Designing a nanobody against an ArsC family protein

How does a binder grip a surface where charged side chains lie right beside greasy ones? Covering the greasy parts can strip water from the charges, which then need new partners. That was the problem at this largely helical site on an ArsC family protein from an unclassified Bacteriovorax.

The target sequence was: MEYIIWGVGNDDQIGKLIDILNEFEIEVEFRDFRDHPPEFEDLQKWGEFEGEEFPINLRSTFFKKNKKNYDKLNTAKKAEWLARNYHVISRPIIEDGNGEVLSIGGRPERLLKTVFNLNLRDLDF

The starting nanobody was: QVQLVESGGGVVQAGGSLRLSCAASGSVLNITRMAWYRQAPGNVRRLVAAIYIYFDITNYEDSVRGRFTISRDNAENTVSLQMNSLKPEDTAIYYCNVKSRDIRTFKPTESWGQGTQVTVSS

Computed backbone of the complex, before any changes:
Amino acid sequence: MEYIIWGVGNDDQIGKLIDILNEFEIEVEFRDFRDHPPEFEDLQKWGEFEGEEFPINLRSTFFKKNKKNYDKLNTAKKAEWLARNYHVISRPIIEDGNGEVLSIGGRPERLLKTVFNLNLRDLDF
Amino acid sequence: QVQLVESGGGVVQAGGSLRLSCAASGSVLNITRMAWYRQAPGNVRRLVAAIYIYFDITNYEDSVRGRFTISRDNAENTVSLQMNSLKPEDTAIYYCNVKSRDIRTFKPTESWGQGTQVTVSS
């Protein structure tokens, strides 16, 4: 297993990314937040990668509506809140096999180039 | 499960054209790649052309590039192979192949057609 990709399983963008990685025979473990709720340590590691406390998609309307209440929580309670409200976590999160964060967010085309060093035209024979 | 039905094979003179068609049915919402392979007598099955649904990318074996065109009918989950300027070397059984993504694990699965014979005479 070369990589771990975190996200939510009905995300078409993550599906596109994994489909192409499979064509290049790159081993990926997909971890769905619904089946693998992130631990405090995961959330903290991801936040640190972004220079933030936790990896929040700040464009989320759900988060914006709840921001006042969220900001009042202590760090441990924020992590618990995020595990329950995983839709607001920035995704996809890509880690190597050792758990080192390689990327958070981004579109498949960019991630293929920047994280995996692949070009879509290399799918030609 | 995806079920595949090929049609359009036959006998044609060199320089002629044929159009192969493959209709996919069943669990077609998760199809990620549609392709044609061929197997000449005494040889392994080889990829001829593929189309990747989400990125609209096509690829072709070098020997058919410029002569064959793979296309997809979005409404019918049908992939076609237009074969022009046919040569005796194109004689083979042509197989439709479809890759699908498992919705939970994102792992690929494959389905194959039964094959259709293409014979190009001199």
């Amino acid at each position: 297993m070369e990589y771990i990709i975190w996200g939510v399983g009905n995300d078409d963008q993550i599906g596109k990314l994994i489909d192409i990685l499979n064509e290049f025979e790159i081993e990926v473990e997909f971890r769905d937040f619904r089946d693998h709720p992130p631990e405090f340590e995961d959330l903290q590691k991801w936040g640190e990668f972004e220079g933030e406390e936790f990896p929040i998609n700040l464009r989320s309307t759900f988060f914006k509506k709840n921001k006042k209440n969220y900001d009042k929580l202590n760090t441990a309670k924020k992590a618990e809140w995020l595990a329950r409200n995983y839709h607001v976590i920035s995704r996809p999160i890509i880690e190597d096999g050792n758990g080192e964060v390689l990327s958070i967010g981004g579109r498949p085309e960019r991630l293929l180039k920047t994280v995996f060093n692949l070009n879509l035209r290399d799918l030609d024979f | 499960q995806v079920q595949l039905v090929e049609s359009g094979g036959g006998v044609v003179q060199a320089g002629g054209s044929l159009r192969l068609s493959c209709a996919a049915s069943g669990s077609v919402l998760n199809i990620t790649r549609m392709a044609w392979y061929r197997q000449a007598p005494g040889n392994v099955r080889r990829l001829v052309a593929a189309i990747y649904i989400y990125f609209d990318i096509t690829n072709y074996e070098d020997s058919v590039r410029g002569r064959f065109t793979i296309s997809r009918d979005n409404a019918e989950n049908t992939v076609s192979l237009q074969m022009n300027s046919l040569k005796p070397e194109d004689t083979a059984i042509y197989y439709c192949n479809v890759k699908s993504r498992d919705i939970r694990t994102f792992k690929p699965t494959e389905s194959w057609g039964q094959g259709t014979q293409v014979t190009v005479s001199s």

Every structure here was modelled, and every binding effect was predicted from those models rather than measured. Numbering runs sequentially along each chain. Edited residues are always the nanobody's, and each variant was compared with the parent sequence, meaning the best design up to that point.

We began with Y52->R + F106->K. In CDR2, Y52 hydrogen-bonded to target E23 and touched L123, while F106 in CDR3 lay against target G9, I14, G15 and I18. Predicted binding was impaired. No reliable pose emerged, though two aromatic contacts had been traded for charges.

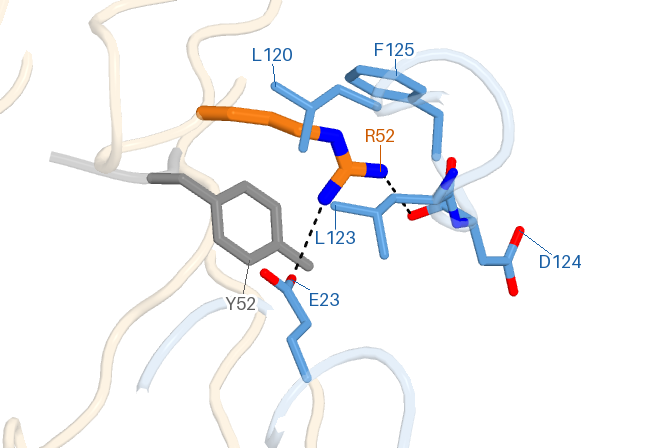
Y52->R near target E23 and L123, with the old side chain gray, the new one orange and target residues blue. The close-ups each come from a single predicted structure, whose polar contacts are dashed; the discussion ignores those that don't recur across predictions.

Next came F106->K alone, removing the ring from that patch around target I18. All told, this variant was predicted to bind more weakly. Its placement was uncertain, but a charged lysine presumably suited the nonpolar patch poorly.

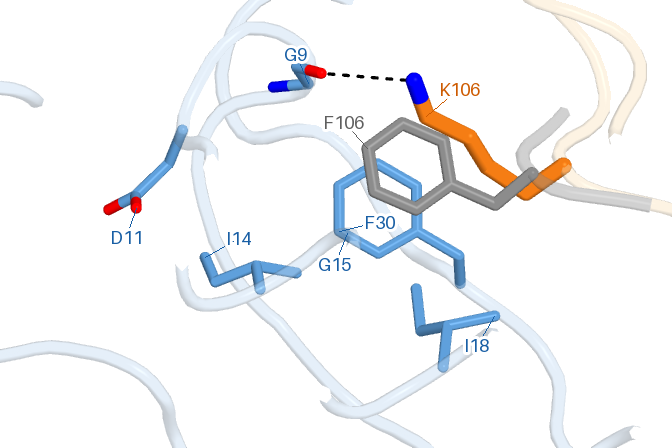
F106->K beside target G9, I14, G15 and I18.

R101->Y replaced a CDR3 arginine that touched target G15 and formed a salt bridge with D19. The computed verdict was a probable impairment. The model settled on no clear arrangement; losing the charge pair was one plausible cause.

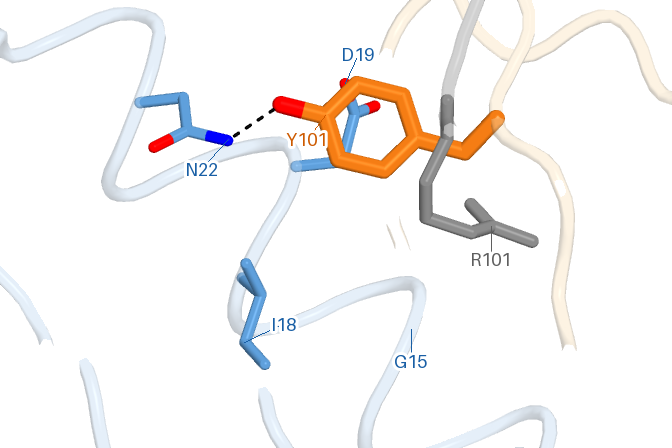
R101->Y near target G15 and D19.

Y52->F + I103->L removed the hydroxyl that bonded to target E23 and changed a CDR3 residue that grazed target G9. In the model, this looked like neither a better nor a worse binder than the parent sequence. F52 still rested on target E23 and L123, while L103 made no steady contact, suggesting that the hydroxyl was dispensable.

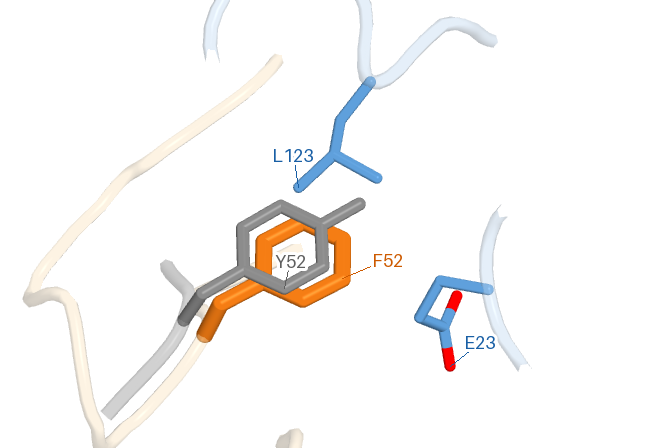
Y52->F against target E23 and L123.

Y54->S + E110->D shrank a CDR2 ring lying on target K16 and shortened a CDR3 acid with no steady partner. Following these edits, the nanobody was predicted to bind more strongly, and this became the parent sequence. S54 kept the contact with target K16 and added a hydrogen bond to D19. With binder D110 still unengaged, serine seemed the likelier contributor, though neither edit was tried alone.

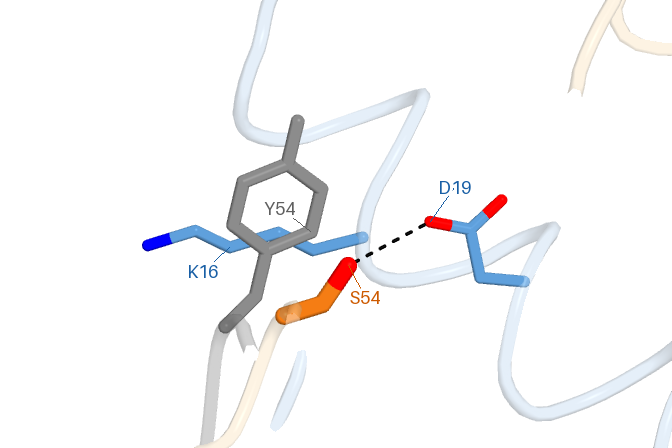
Y54->S beside target K16 and D19.

I57->F + R101->D enlarged a CDR2 residue touching target L120 and reversed the charge facing target D19. Predicted binding was severely impaired. There was no dependable pose, but two neighboring carboxylates would be expected to repel.

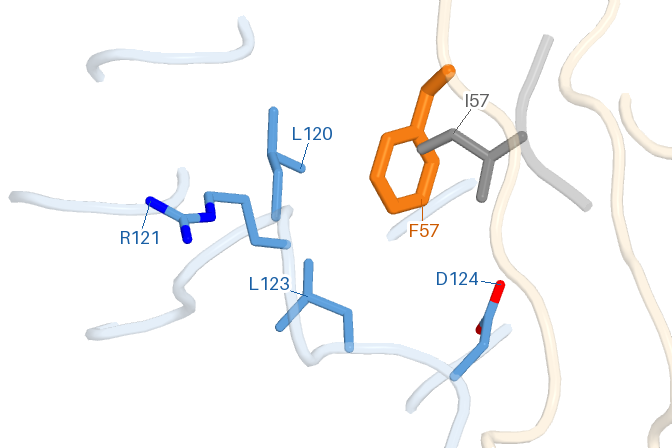
I57->F near target L120, L123 and D124.

I57->V + K99->T trimmed two side chains, the first resting on target L120 and the second, in CDR3, on target E23. Overall, the variant was predicted to bind about as before, and it was not kept. V57 only brushed target L120 and T99 had no lasting contact, so neither original contact seemed to contribute much.

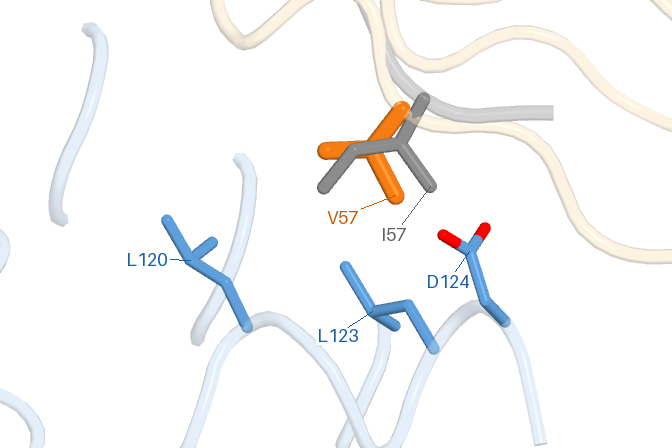
I57->V near target L120, L123 and D124.

F55->Y + R101->Y added a hydroxyl to a CDR2 ring nestled among target K16, I20, E109 and L120, and removed the arginine paired with target D19. The prediction was a probable impairment, and a large one. No trustworthy pose resulted. R101->Y had already hurt alone, so the added hydroxyl's share remained unclear.

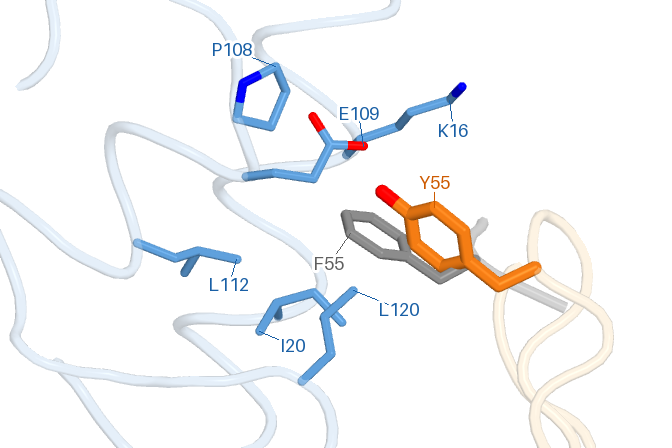
F55->Y laid onto the parent sequence's pose, among target K16, I20, E109 and L120.

K99->Y + R101->K changed the basic residues facing target E23 and D19, respectively. In the model, this looked like a far worse binder than the parent sequence, and it could not be placed with confidence. Perhaps lysine could not reproduce arginine's geometry, or tyrosine fitted badly beside target E23.

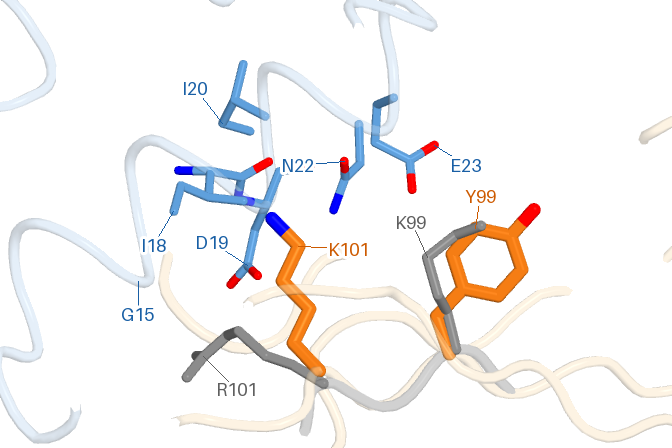
K99->Y + R101->K laid onto the parent sequence's pose, near target D19 and E23.

S54->Y + R101->W put rings in place of two partners of target D19, the hydrogen-bonding serine and the salt-bridging arginine. After these edits, the nanobody was expected to bind far more weakly. The geometry was unresolved, but the rings may have crowded the aspartate while depriving it of polar partners.

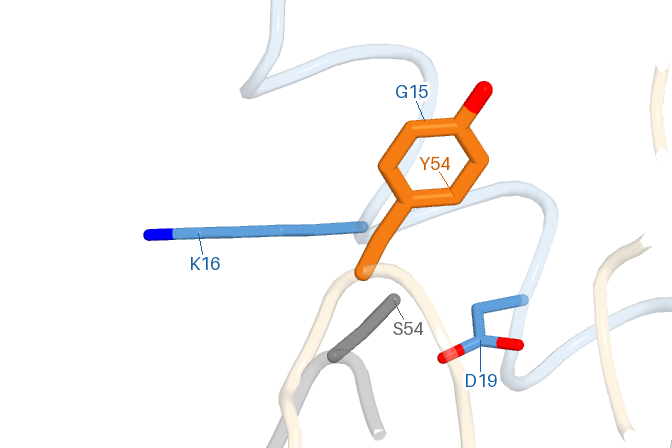
S54->Y beside target G15, K16 and D19.

K99->R exchanged a lysine that, in this parent sequence, touched target E23 without forming a salt bridge. Predicted binding was improved, and the edit was carried forward. R99 both touched that glutamate and formed the bridge, probably because its longer side chain and broad guanidinium group reached the carboxylate more easily.

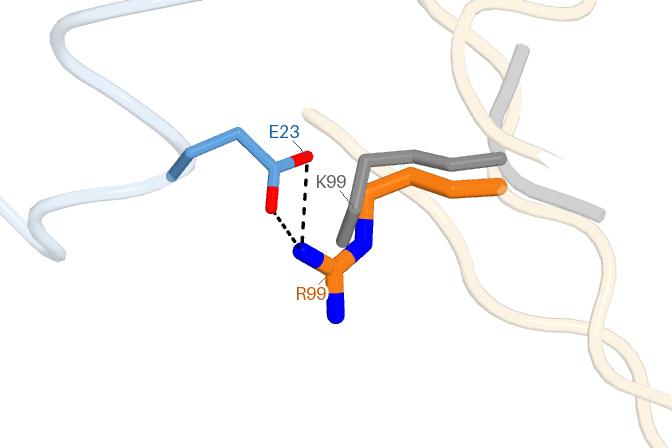
K99->R facing target E23.

A50->L + I57->K altered a CDR2 alanine with no steady target contact and the isoleucine on target L120. All told, the variant was predicted to bind more strongly, and it became the parent sequence. K57 formed a salt bridge with target D124, against which binder N59 now also rested, while L50 stayed unengaged. The new charge pair offered a likely reason, although an indirect effect of the leucine could not be excluded.

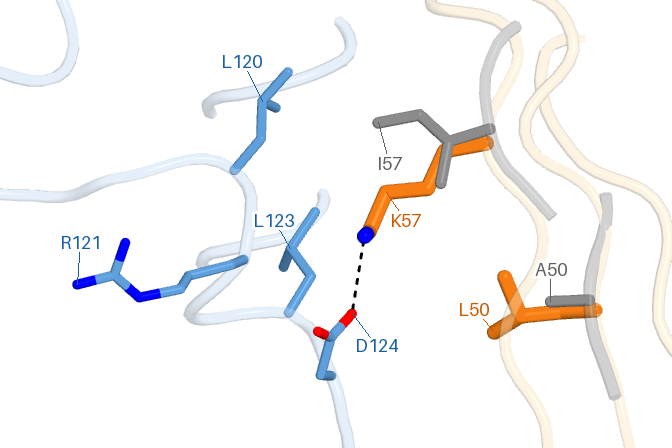
A50->L + I57->K with target L120, L123 and D124.

F55->M + P108->L replaced the ring touching target K16, I20, E23, L120 and L123, and a CDR3 proline lying on target N22. The computed result was a probable large impairment. L108 still touched target N22, but M55 lost target K16 and E23, and binder N59 moved its hydrogen bond from the backbone of target L123 to D124. Methionine may have filled the space less well, or the loop may have missed proline's stiffness.

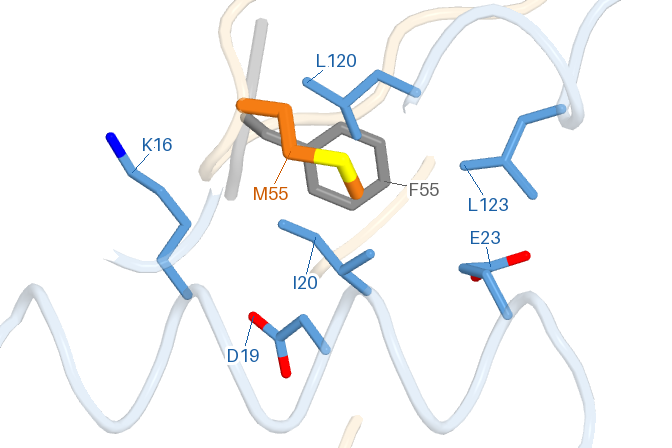
F55->M among target K16, I20, E23, L120 and L123.

F55->W + R101->H enlarged that same ring and exchanged the arginine bridging to target D19. As modelled, this looked like neither a better nor a worse binder, so the parent sequence stayed. W55 hydrogen-bonded to the backbone of target K16 and reached target P108, E109 and L112. H101 hydrogen-bonded to target D19, while binder S54 let go of it. The larger ring's contacts may have offset the lost salt bridge, or histidine may have been an adequate partner itself.

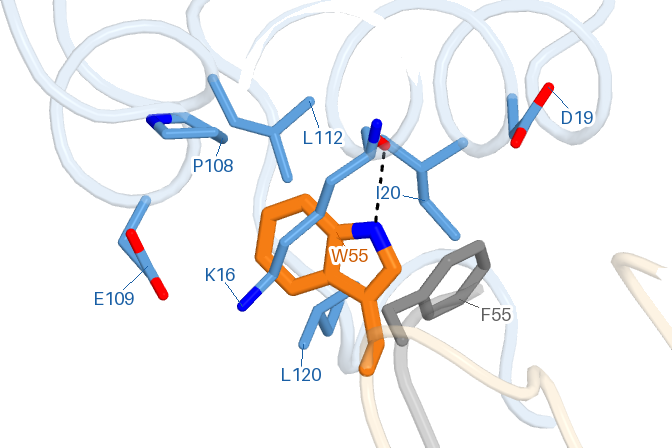
F55->W among target K16, I20, P108, E109 and L112.

F106->Y added a hydroxyl to the ring that now lay on target G9, I18 and F30. Following this edit, the nanobody was predicted to bind about as strongly as before, and phenylalanine was retained. Y106 made the same contacts, including the backbone hydrogen bond to target N22, suggesting that the shared ring did the work.

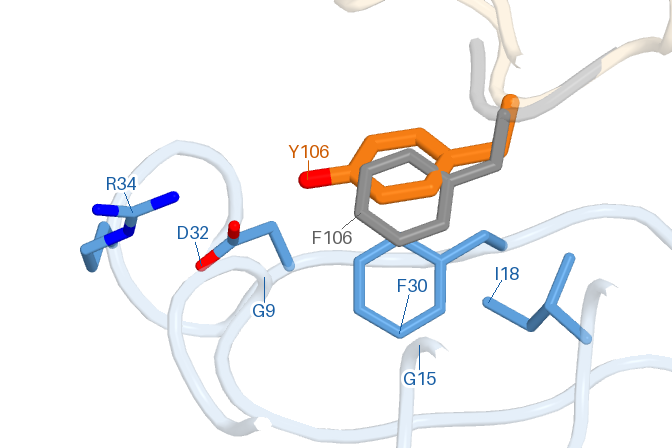
F106->Y beside target G9, I18 and F30.

R33->H + P108->D changed the CDR1 arginine paired with target E23 and the proline on target N22. Predicted binding was greatly impaired. No convincing pose was found, but removing a positive charge and adding a negative one plausibly suited this acidic stretch poorly.

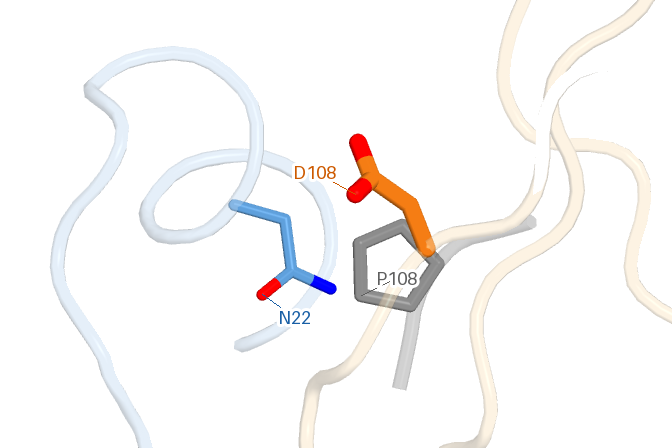
P108->D laid onto the parent sequence's pose, beside target N22.

Y52->N + F106->N swapped two rings for small amides, one ring lying on target E23 and L123, the other on target G9, I18 and F30. Altogether, the variant was predicted to bind far more weakly. N52 scarcely reached target E23, and N106 kept only I18 of its three packing partners, although its backbone bond to target N22 survived. Lost nonpolar coverage was the likely cost.

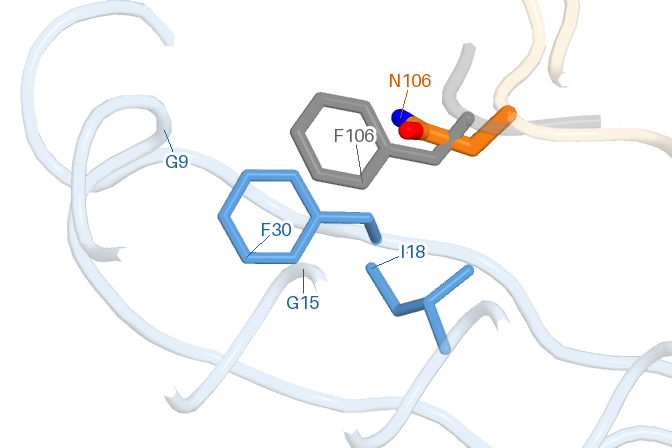
F106->N near target G9, I18 and F30.

F106->L + P108->R replaced the ring on that same patch and the proline against target N22. The prediction was a probable impairment, again large. L106 held target I18 and F30 but lost G9, while R108 gained a salt bridge with target E25 and a hydrogen bond to the backbone of target N22. These contacts did not readily explain so large a drop; the ring's shape or the proline's rigidity may have mattered.

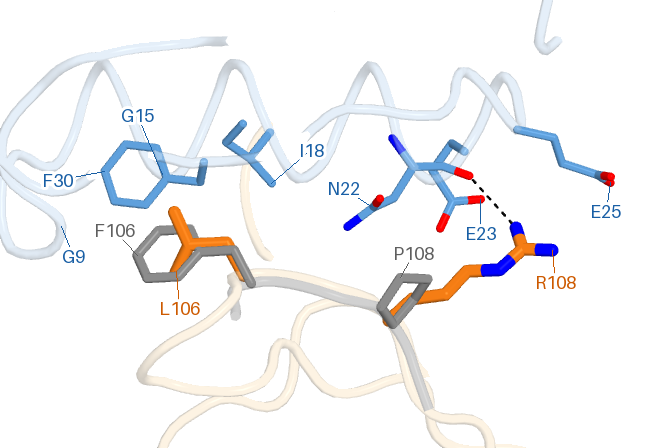
F106->L + P108->R with target G9, I18, N22, E25 and F30.

The best design overall carried A50->L + Y54->S + I57->K + K99->R + E110->D. It was predicted to bind far better than the starting nanobody, with moderate confidence in its modelled interface.

Its sequence was: QVQLVESGGGVVQAGGSLRLSCAASGSVLNITRMAWYRQAPGNVRRLVALIYISFDKTNYEDSVRGRFTISRDNAENTVSLQMNSLKPEDTAIYYCNVRSRDIRTFKPTDSWGQGTQVTVSS

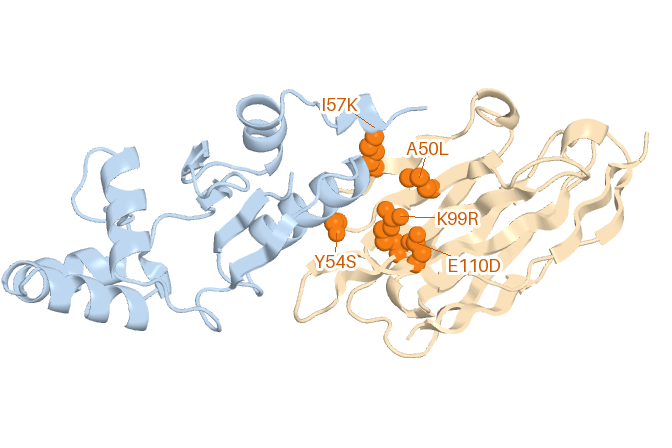
The whole final complex, with the target pale blue, the nanobody pale orange and side chains that differ from the start as orange spheres.

So what did this target want? The predictions favored a suitable partner for each of three acids: binder R33 and R99 for target E23, binder S54 and R101 for target D19, and binder K57 for target D124. Single edits supported arginine at 99 and 101 most directly. The predictions also favored aromatic rings at binder 52, over target L123, at 55, against target I20 and L120, and at 106, on target G9, I18 and F30. Phenylalanine and tyrosine both served at 52 and 106.

They argued against a charge or a nonaromatic side chain at binder 106, and against an acid or a bulky ring at 101, where only histidine, accompanied by W55, held level with arginine. They also favored keeping the ring at binder 55 and the proline at binder 108, although that evidence came only from paired edits.